Mutating a helical minibinder against an acyl-CoA dehydrogenase

The target is an acyl-CoA dehydrogenase from Pseudomonadota, possibly a single domain of it: MLGEPGQAFDALRYQQGRAIAAQCAEAVGAMEATCELTLEYLKTRKQFGVAIGSFQVLQHRMVDMRAELDQASSMAILAACVADQPDSAERSRALAAAKYIVTRAGRFIAEQCIQLHGGIGLTDEYLGSHYAKHLVMISHQFGDDDHHLEAFVRLMDAA

The starting design is a minibinder of 91 residues: SILKRLLRNLKPLLKIMKGAKNDEDRKYYLRKLIRALKNLILIVKHFGIDYSGLDKVIAEAEKALKKPKISTKQYRKIIEKAIEVLEEIAA

A model of the two together, with the target as the first chain:
């Protein structure tokens, strides 16, 4: 029902909130794929008898990536749940929190993936096709015209 | 669907946590577990799902964190209980 001057703004906020929730879900999907590829990379390195002296550090990084993914996934689910509700202060706070947490998690996961690729002295043959594809997907989700997209490209080129 | 996706993300995390070798790692991982379970409670409330099992695991983890050292037996019991509760919620 279109009755009062504020109702057009409510409808716009409603649609914007649904867009935020969709963006969060897409970003979480890209983060999930990145974490799975990183896990497969660690299994491959362990299988080939790489010195395990640094393996505990890799496990901590994997736990940190998974914990950030979990928090982002939870916020994306919350955003999806509230996106169908009428505009409210609670809805707006949940959507803002989701956008912030998902963006932060995506940056952290991408940075950890890059460090694992370049900073551990591991071979690129297995990783190049899988990680490059997923890093590009993550860059699209978080780097419209952002410094982060340029940083990812530079690091991938340097590797 | 959405809830099952979140639980799918939690399982690999719990698997890694279960393998913790030392007290510092166990405390670090229990803090991550508590956060993850609190996030899950926010969501399962929305779906009207009983989350009392999650509260109990959180309470046990918080109690363990207050100790100077967490025994291997206590730590693994907490992680295994978390897995059991998650499987019940996913069912």
């Amino acid at each position: 029902m279109l009755g009062e001057p504020g109702q057009a703004f409510d409808a716009l906020r409603y649609q914007q909130g649904r867009a935020i929730a969709a963006q969060c879900a897409e970003a979480v999907g890209a983060m999930e794929a990145t974490c799975e590829l990183t896990l497969e990379y660690l299994k491959t390195r362990k299988q080939f008898g790489v010195a395990i002296g640094s393996f505990q550090v890799l496990q901590h990084r994997m736990v940190d990536m998974r914990a950030e993914l979990d928090q982002a996934s939870s916020m994306a689910i919350l955003a999806a749940c509230v996106a169908d509700q009428p505009d409210s202060a609670e809805r707006s706070r949940a959507l803002a929190a989701a956008k912030y947490i998902v963006t932060r998690a995506g940056r952290f996961i991408a940075e950890q993936c890059i460090q694992l690729h370049g900073g551990i002295g591991l071979t690129d043959e297995y990783l190049g096709s899988h990680y490059a594809k997923h890093l590009v997907m993550i860059s699209h989700q978080f780097g419209d015209d952002d410094h982060h997209l340029e940083a990812f490209v530079r690091l991938m080129d340097a590797a | 669907s959405i809830l099952k996706r979140l639980l799918r993300n939690l399982k690999p995390l719990l698997k890694i946590m279960k393998g913790a070798k030392n007290d510092e790692d166990r405390k670090y991982y229990l803090r991550k577990l508590i956060r993850a379970l609190k996030n899950l409670i926010l969501i399962v409330k929305h779906f009207g799902i009983d989350y009392s099992g999650l509260d109990k695991v959180i309470a046990e983890a918080e109690k363990a964190l207050k100790k100077p050292k967490i025994s291997t037996k206590q730590y693994r019991k907490i992680i295994e209980k978390a897995i059991e509760v998650l499987e019940e919620i996913a069912a």

The site is almost entirely helical. On the target, Gln56, Gln59, His60 and Asp64 make a polar group around the hydrophobic Val63. The middle mixes charged residues (Glu32, Arg66, Asp70) with Ala67, Leu69, Ser73 and Ser74, and the far end is nonpolar, with Ile77, Leu78 and Cys81. The binder lays its first two helices along this surface.

All structures and outcomes here are computed, with each effect judged from a predicted interface and nothing measured in a laboratory. Every mutation is in the binder, and each design is made from the running best and compared with it.

We begin with p.Tyr29Phe in helix 2, which is favored by the calculation. Either ring rests against target His60 and Val63, so the hydroxyl appears dispensable. Elsewhere, binder Met17 gains contact with target Val63, and new hydrogen bonds join binder Asn9 to the backbone of target Arg66 and binder Asn39 to target Asp70. The benefit may therefore come from a small resettling of both helices. Phe29 is carried forward.

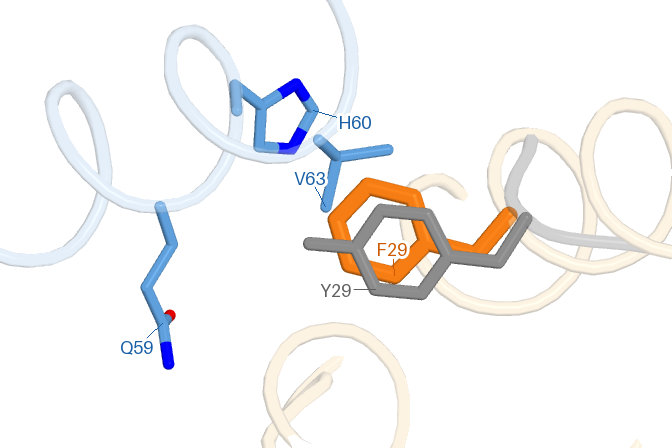
The p.Tyr29Phe mutation, with the old side chain in gray, the new one in orange, and target Gln59, His60 and Val63 in blue. These views use one predicted model apiece and draw its polar contacts as dashes; the discussion ignores those that don't recur across predictions.

The mutation p.Asp25Asn, also in helix 2, is predicted to impair binding severely. Asp25 lies against target His60 and hydrogen-bonds to it and to Gln56, whereas the mutant cannot be placed on the target with confidence. Asparagine is nearly the same size, which points to the lost charge or the altered hydrogen-bond pattern as the cause.

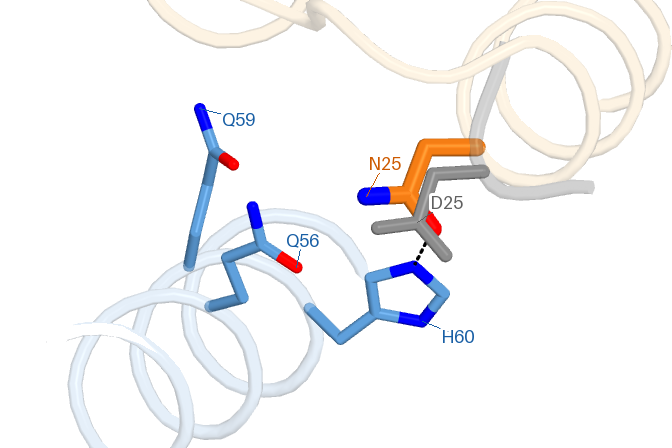
Binder p.Asp25Asn beside target Gln56, Gln59 and His60.

At the same position, p.Asp25Glu ranks far lower than the running best. No reliable arrangement replaces the one in which Asp25 bonds to target Gln56 and His60. Glutamate keeps the charge but adds a methylene, so charge alone is insufficient. Together, the two substitutions suggest a need for a carboxylate at aspartate's particular reach.

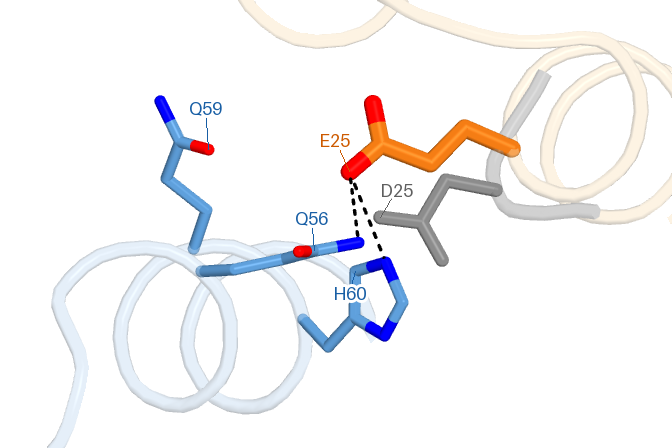
Binder p.Asp25Glu with target Gln56, Gln59 and His60.

Next, p.Tyr28Val in helix 2 is computed to be unfavorable. Tyr28 leans on target His60 and Asp64 and hydrogen-bonds to Asp64, while valine only grazes His60. A new hydrogen bond from the backbone of binder Ile16 to target Gln59 evidently does not compensate. Tyrosine probably suits this spot because it offers a broad surface with a polar tip, and it stays.

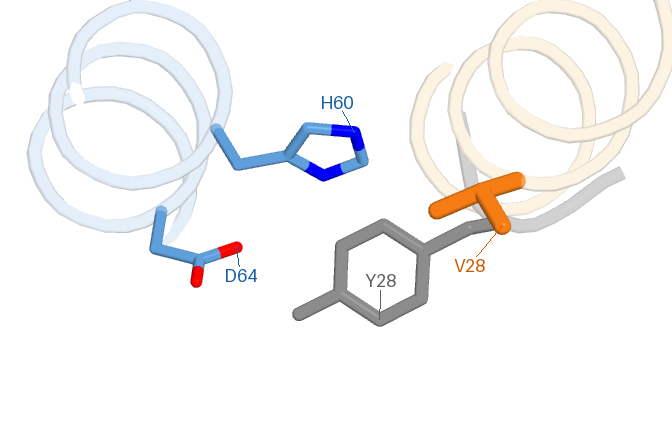
Target His60 and Asp64 around binder p.Tyr28Val.

In helix 1, p.Asn9Asp is strongly disfavored by the calculation. Asn9 touches target Leu69 and hydrogen-bonds to Arg66, including its backbone; with aspartate, the binder's placement becomes uncertain. An acid near arginine might look attractive, but aspartate lacks the amide's ability to donate hydrogen bonds, and nearby target Glu32 may repel it.

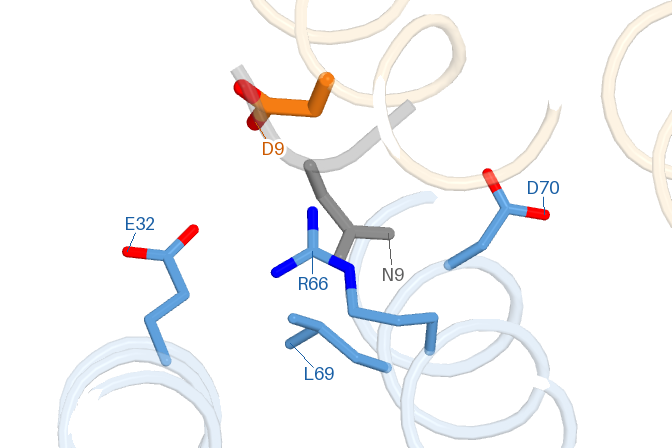
Binder p.Asn9Asp among target Glu32, Arg66, Leu69 and Asp70.

One turn along, p.Leu13Pro is predicted to destabilize the complex greatly. Leu13 sits against target Val63 and Arg66, and the proline design yields no dependable model of the complex. Proline has no backbone amide hydrogen and tends to bend helices, so it probably disturbs helix 1 as well as removing the leucine's contacts.

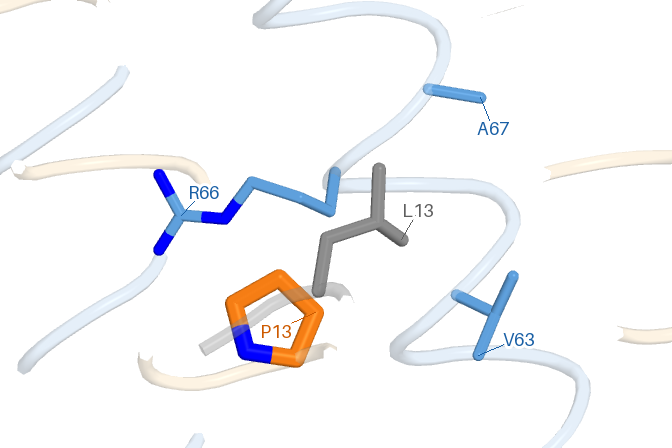
Binder p.Leu13Pro with target Val63, Arg66 and Ala67.

Near the start of helix 1, p.Ile2Met is predicted to improve binding. Isoleucine contacts target Ile77, while methionine reaches Ala76 as well, plausibly because its longer, flexible chain spreads over this nonpolar patch. Binder Asn9 also changes partners, giving up its hydrogen bonds to target Arg66 to touch and hydrogen-bond to target Glu32. The running best now carries Met2 and Phe29.

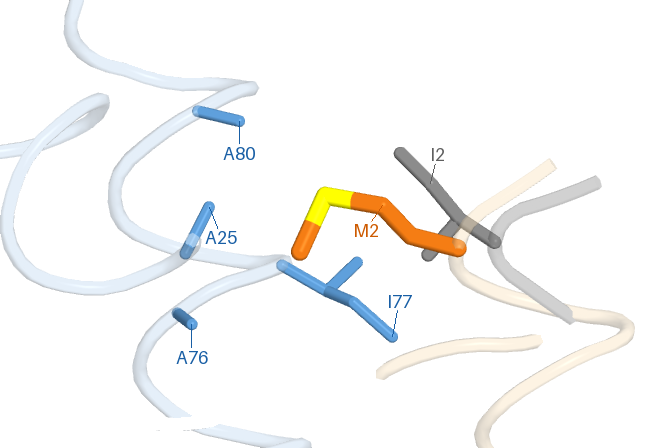
Target Ala25, Ala76, Ile77 and Ala80 around binder p.Ile2Met.

A design combining p.Asn9Glu and p.Gly19Gln in helix 1 with p.Ala36Lys in helix 2 ranks far lower. Beforehand, Asn9 bonds to target Glu32, while Gly19 and Ala36 only brush target Gln59 and Asp70, respectively. Afterward, no binding mode is well defined. Placing an acid beside Glu32 is a plausible cause, in keeping with p.Asn9Asp, but the three effects cannot be separated.

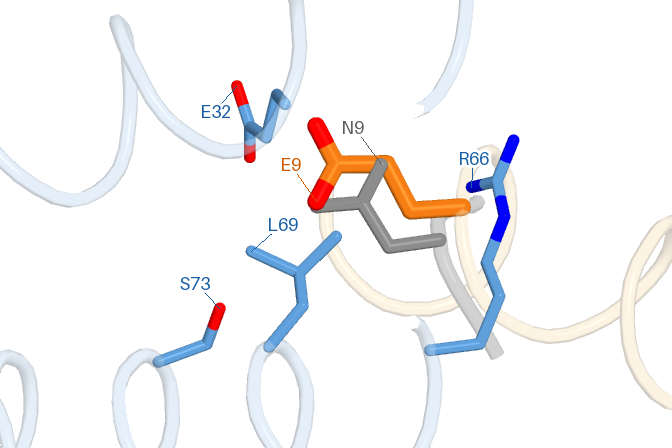
Binder p.Asn9Glu, overlaid on the earlier design's pose, with target Glu32, Arg66, Leu69 and Ser73.

The loop mutation p.Tyr51Ser leaves the ranking essentially unchanged. Neither tyrosine nor serine makes a lasting contact with the target, which probably explains why so large a change in size matters so little. The running best keeps Tyr51.

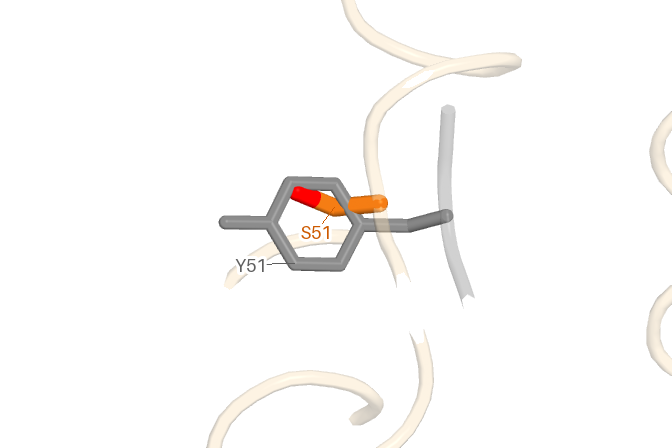
Binder p.Tyr51Ser, with no target residue near enough to draw.

Back in helix 1, p.Asn9Arg is computed to be highly unfavorable. Asn9 fits against target Glu32 and Leu69 and hydrogen-bonds to the glutamate; the arginine design has no trustworthy placement. Arginine could in principle pair with Glu32, but it may be too long for the space, and it brings positive charge near target Arg66.

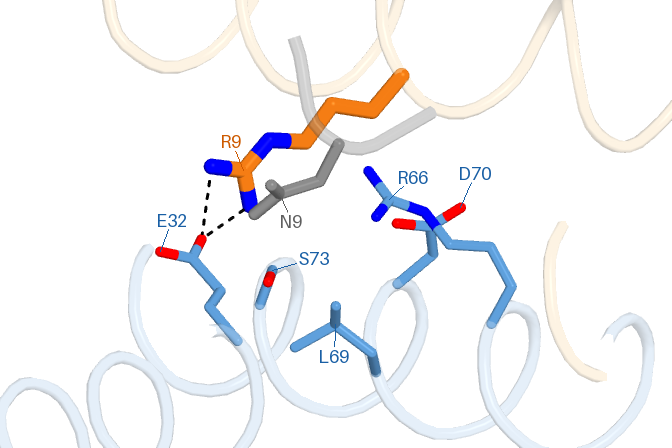
Binder p.Asn9Arg among target Glu32, Arg66, Leu69, Asp70 and Ser73.

With p.Leu13Asp in helix 1, binding is predicted to be sharply impaired. Leucine's contacts with target Val63 and Arg66 give way to an unresolved interface. Covering a valine with a carboxylate carries a desolvation cost, and any attraction to Arg66 seems not to repay it. Along with the proline result, this suggests that position 13 needs a nonpolar residue comfortable in a helix.

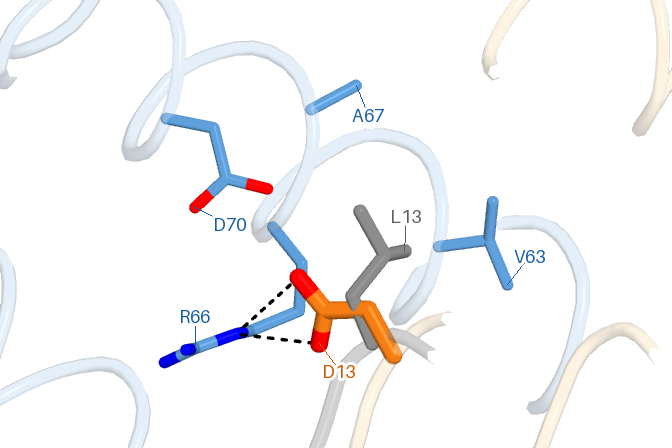
Binder p.Leu13Asp beside target Val63, Arg66, Ala67 and Asp70.

At the start of that helix, p.Met2Leu is disfavored by the calculation. Leucine keeps methionine's contact with target Ile77 but loses Ala76, and a contact gained between binder Phe47 and target Cys81 does not make up the difference. Both leucine and isoleucine rank below methionine, so an unbranched chain's reach seems to matter beyond hydrophobicity. Met2 is retained.

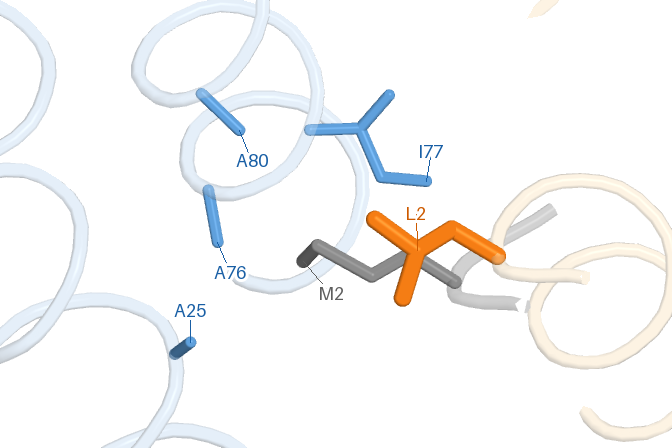
Binder p.Met2Leu with target Ala25, Ala76, Ile77 and Ala80.

Together, p.Arg5Trp and p.Asn9Ser in helix 1 and p.Ala36Leu in helix 2 are predicted to destabilize the complex severely. In the running best, target Glu32 forms a salt bridge with binder Arg5 and a hydrogen bond with binder Asn9, while Ala36 lies at the edge of contact with target Asp70. The mutant's position is left in doubt. Tryptophan cannot form the salt bridge, serine may be too short, and leucine may crowd Asp70, but this design does not tell us which matters.

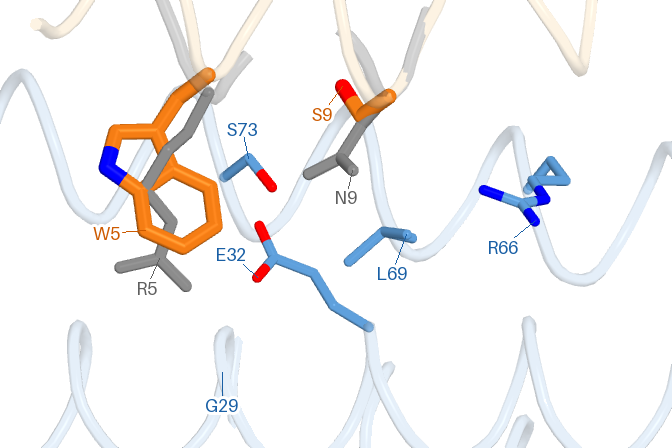
Binder p.Asn9Ser and p.Arg5Trp, overlaid on the earlier design's pose, with target Gly29, Glu32, Arg66, Leu69 and Ser73.

The combination of p.Asn9Ile in helix 1 with p.Asn39Met and p.Ile43Tyr in helix 2 ranks much lower. The original asparagines hydrogen-bond to target Glu32 and Asp70, respectively, and Ile43 nestles against target Ser74, Ile77 and Leu78. No convincing complex emerges for the mutant. Its nonpolar replacements cannot make those hydrogen bonds, and tyrosine may be too bulky, though no single mutation can be blamed.

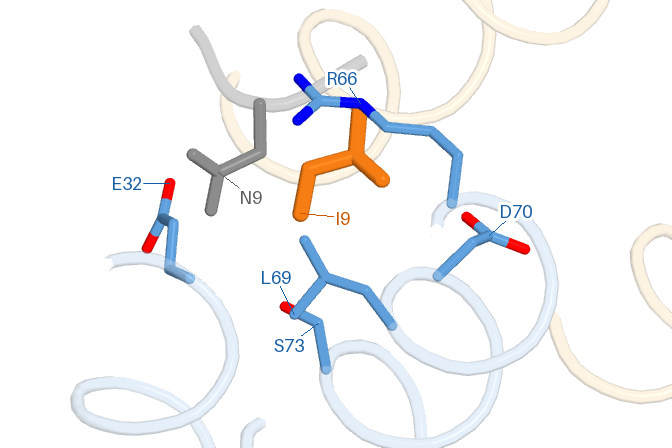
Binder p.Asn9Ile among target Glu32, Arg66, Leu69, Asp70 and Ser73.

The combination of p.Leu6His and p.Leu13Met in helix 1 with p.Ile43Val in helix 2 ranks higher. Where Leu6 touches only target Ile77, His6 lies against Asp70, Ser73, Ser74 and Ile77 and hydrogen-bonds to Asp70 and Ser73. Met13 keeps target Arg66 and exchanges Val63 for Ala67. Val43 preserves the contacts with target Ser74, Ile77 and Leu78, and binder Phe47 gains target Ile77. Histidine's match to its polar neighbors is an appealing explanation, but it is not tested alone, so the credit belongs to the set. All three mutations are carried forward.

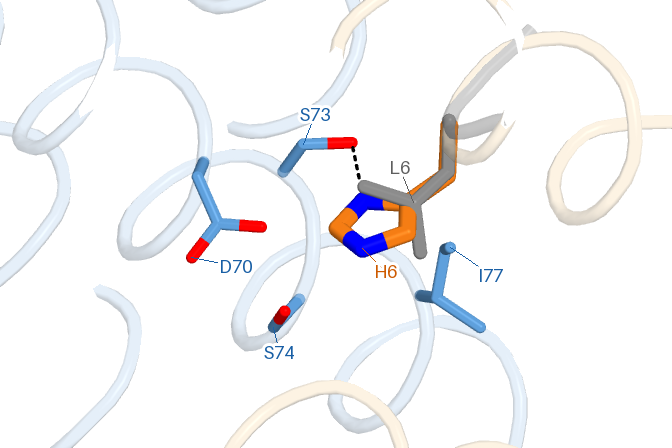
Binder p.Leu6His with target Asp70, Ser73, Ser74 and Ile77.

In helix 2, p.Val44Ser is computed to be about neutral. Neither residue engages the target consistently. Elsewhere, binder Asn39 and Leu42 pick up contacts with target Ser74 and Leu78, respectively, and binder Lys32 loses target Val63, with no clear net effect. Val44 stays.

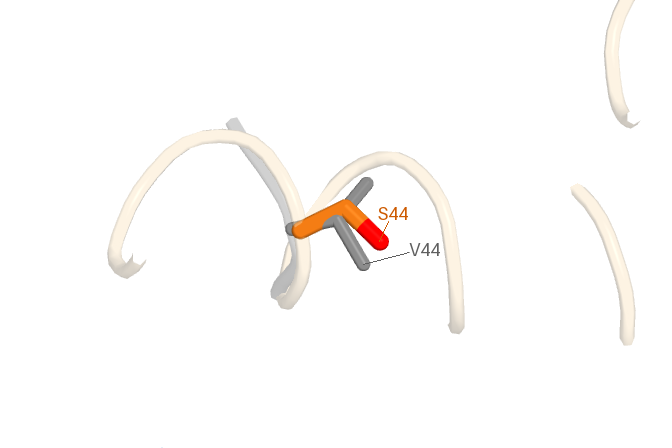
Binder p.Val44Ser, with no target residue close enough to show.

The overall best design carries p.Ile2Met, p.Leu6His, p.Leu13Met, p.Tyr29Phe and p.Ile43Val. It ranks far higher than the start, and its interface is predicted with confidence. Its sequence is: SMLKRHLRNLKPMLKIMKGAKNDEDRKYFLRKLIRALKNLILVVKHFGIDYSGLDKVIAEAEKALKKPKISTKQYRKIIEKAIEVLEEIAA

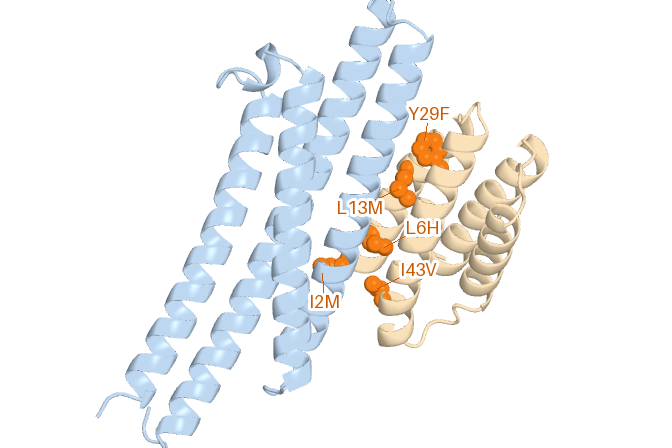
The whole final complex, with the target in pale blue, the binder in pale orange, and side chains that differ from the start as orange spheres.

Against this target, the predictions favor two helices with nonpolar contacts toward both ends and closely fitted polar groups between them. Around target Ile77, they prefer methionine at binder position 2, which in the final model also meets target Ala80. Binder Val43, His46 and Phe47 cover the stretch from target Ser74 to Cys81. At the other end, binder Ile16, Met17 and Phe29 gather on target Val63, while binder Tyr28 and Lys32 engage target Asp64 by a hydrogen bond and a salt bridge. Binder Asp25 is worth keeping because both close substitutes rank far lower, although it is not among the final model's contacts.

In the middle, the favored design meets target Glu32 with binder Arg5 and Asn9, and target Asp70 with binder His6 and Asn39, and holds leucine or methionine at position 13. The evidence for His6, Met13 and Val43 applies to them as a group. The predictions argue against a charged residue at position 9, proline or aspartate at 13, a small side chain such as valine at 28, and branched replacements for Met2. Serine at positions 44 and 51, away from steady target contact, makes little computed difference.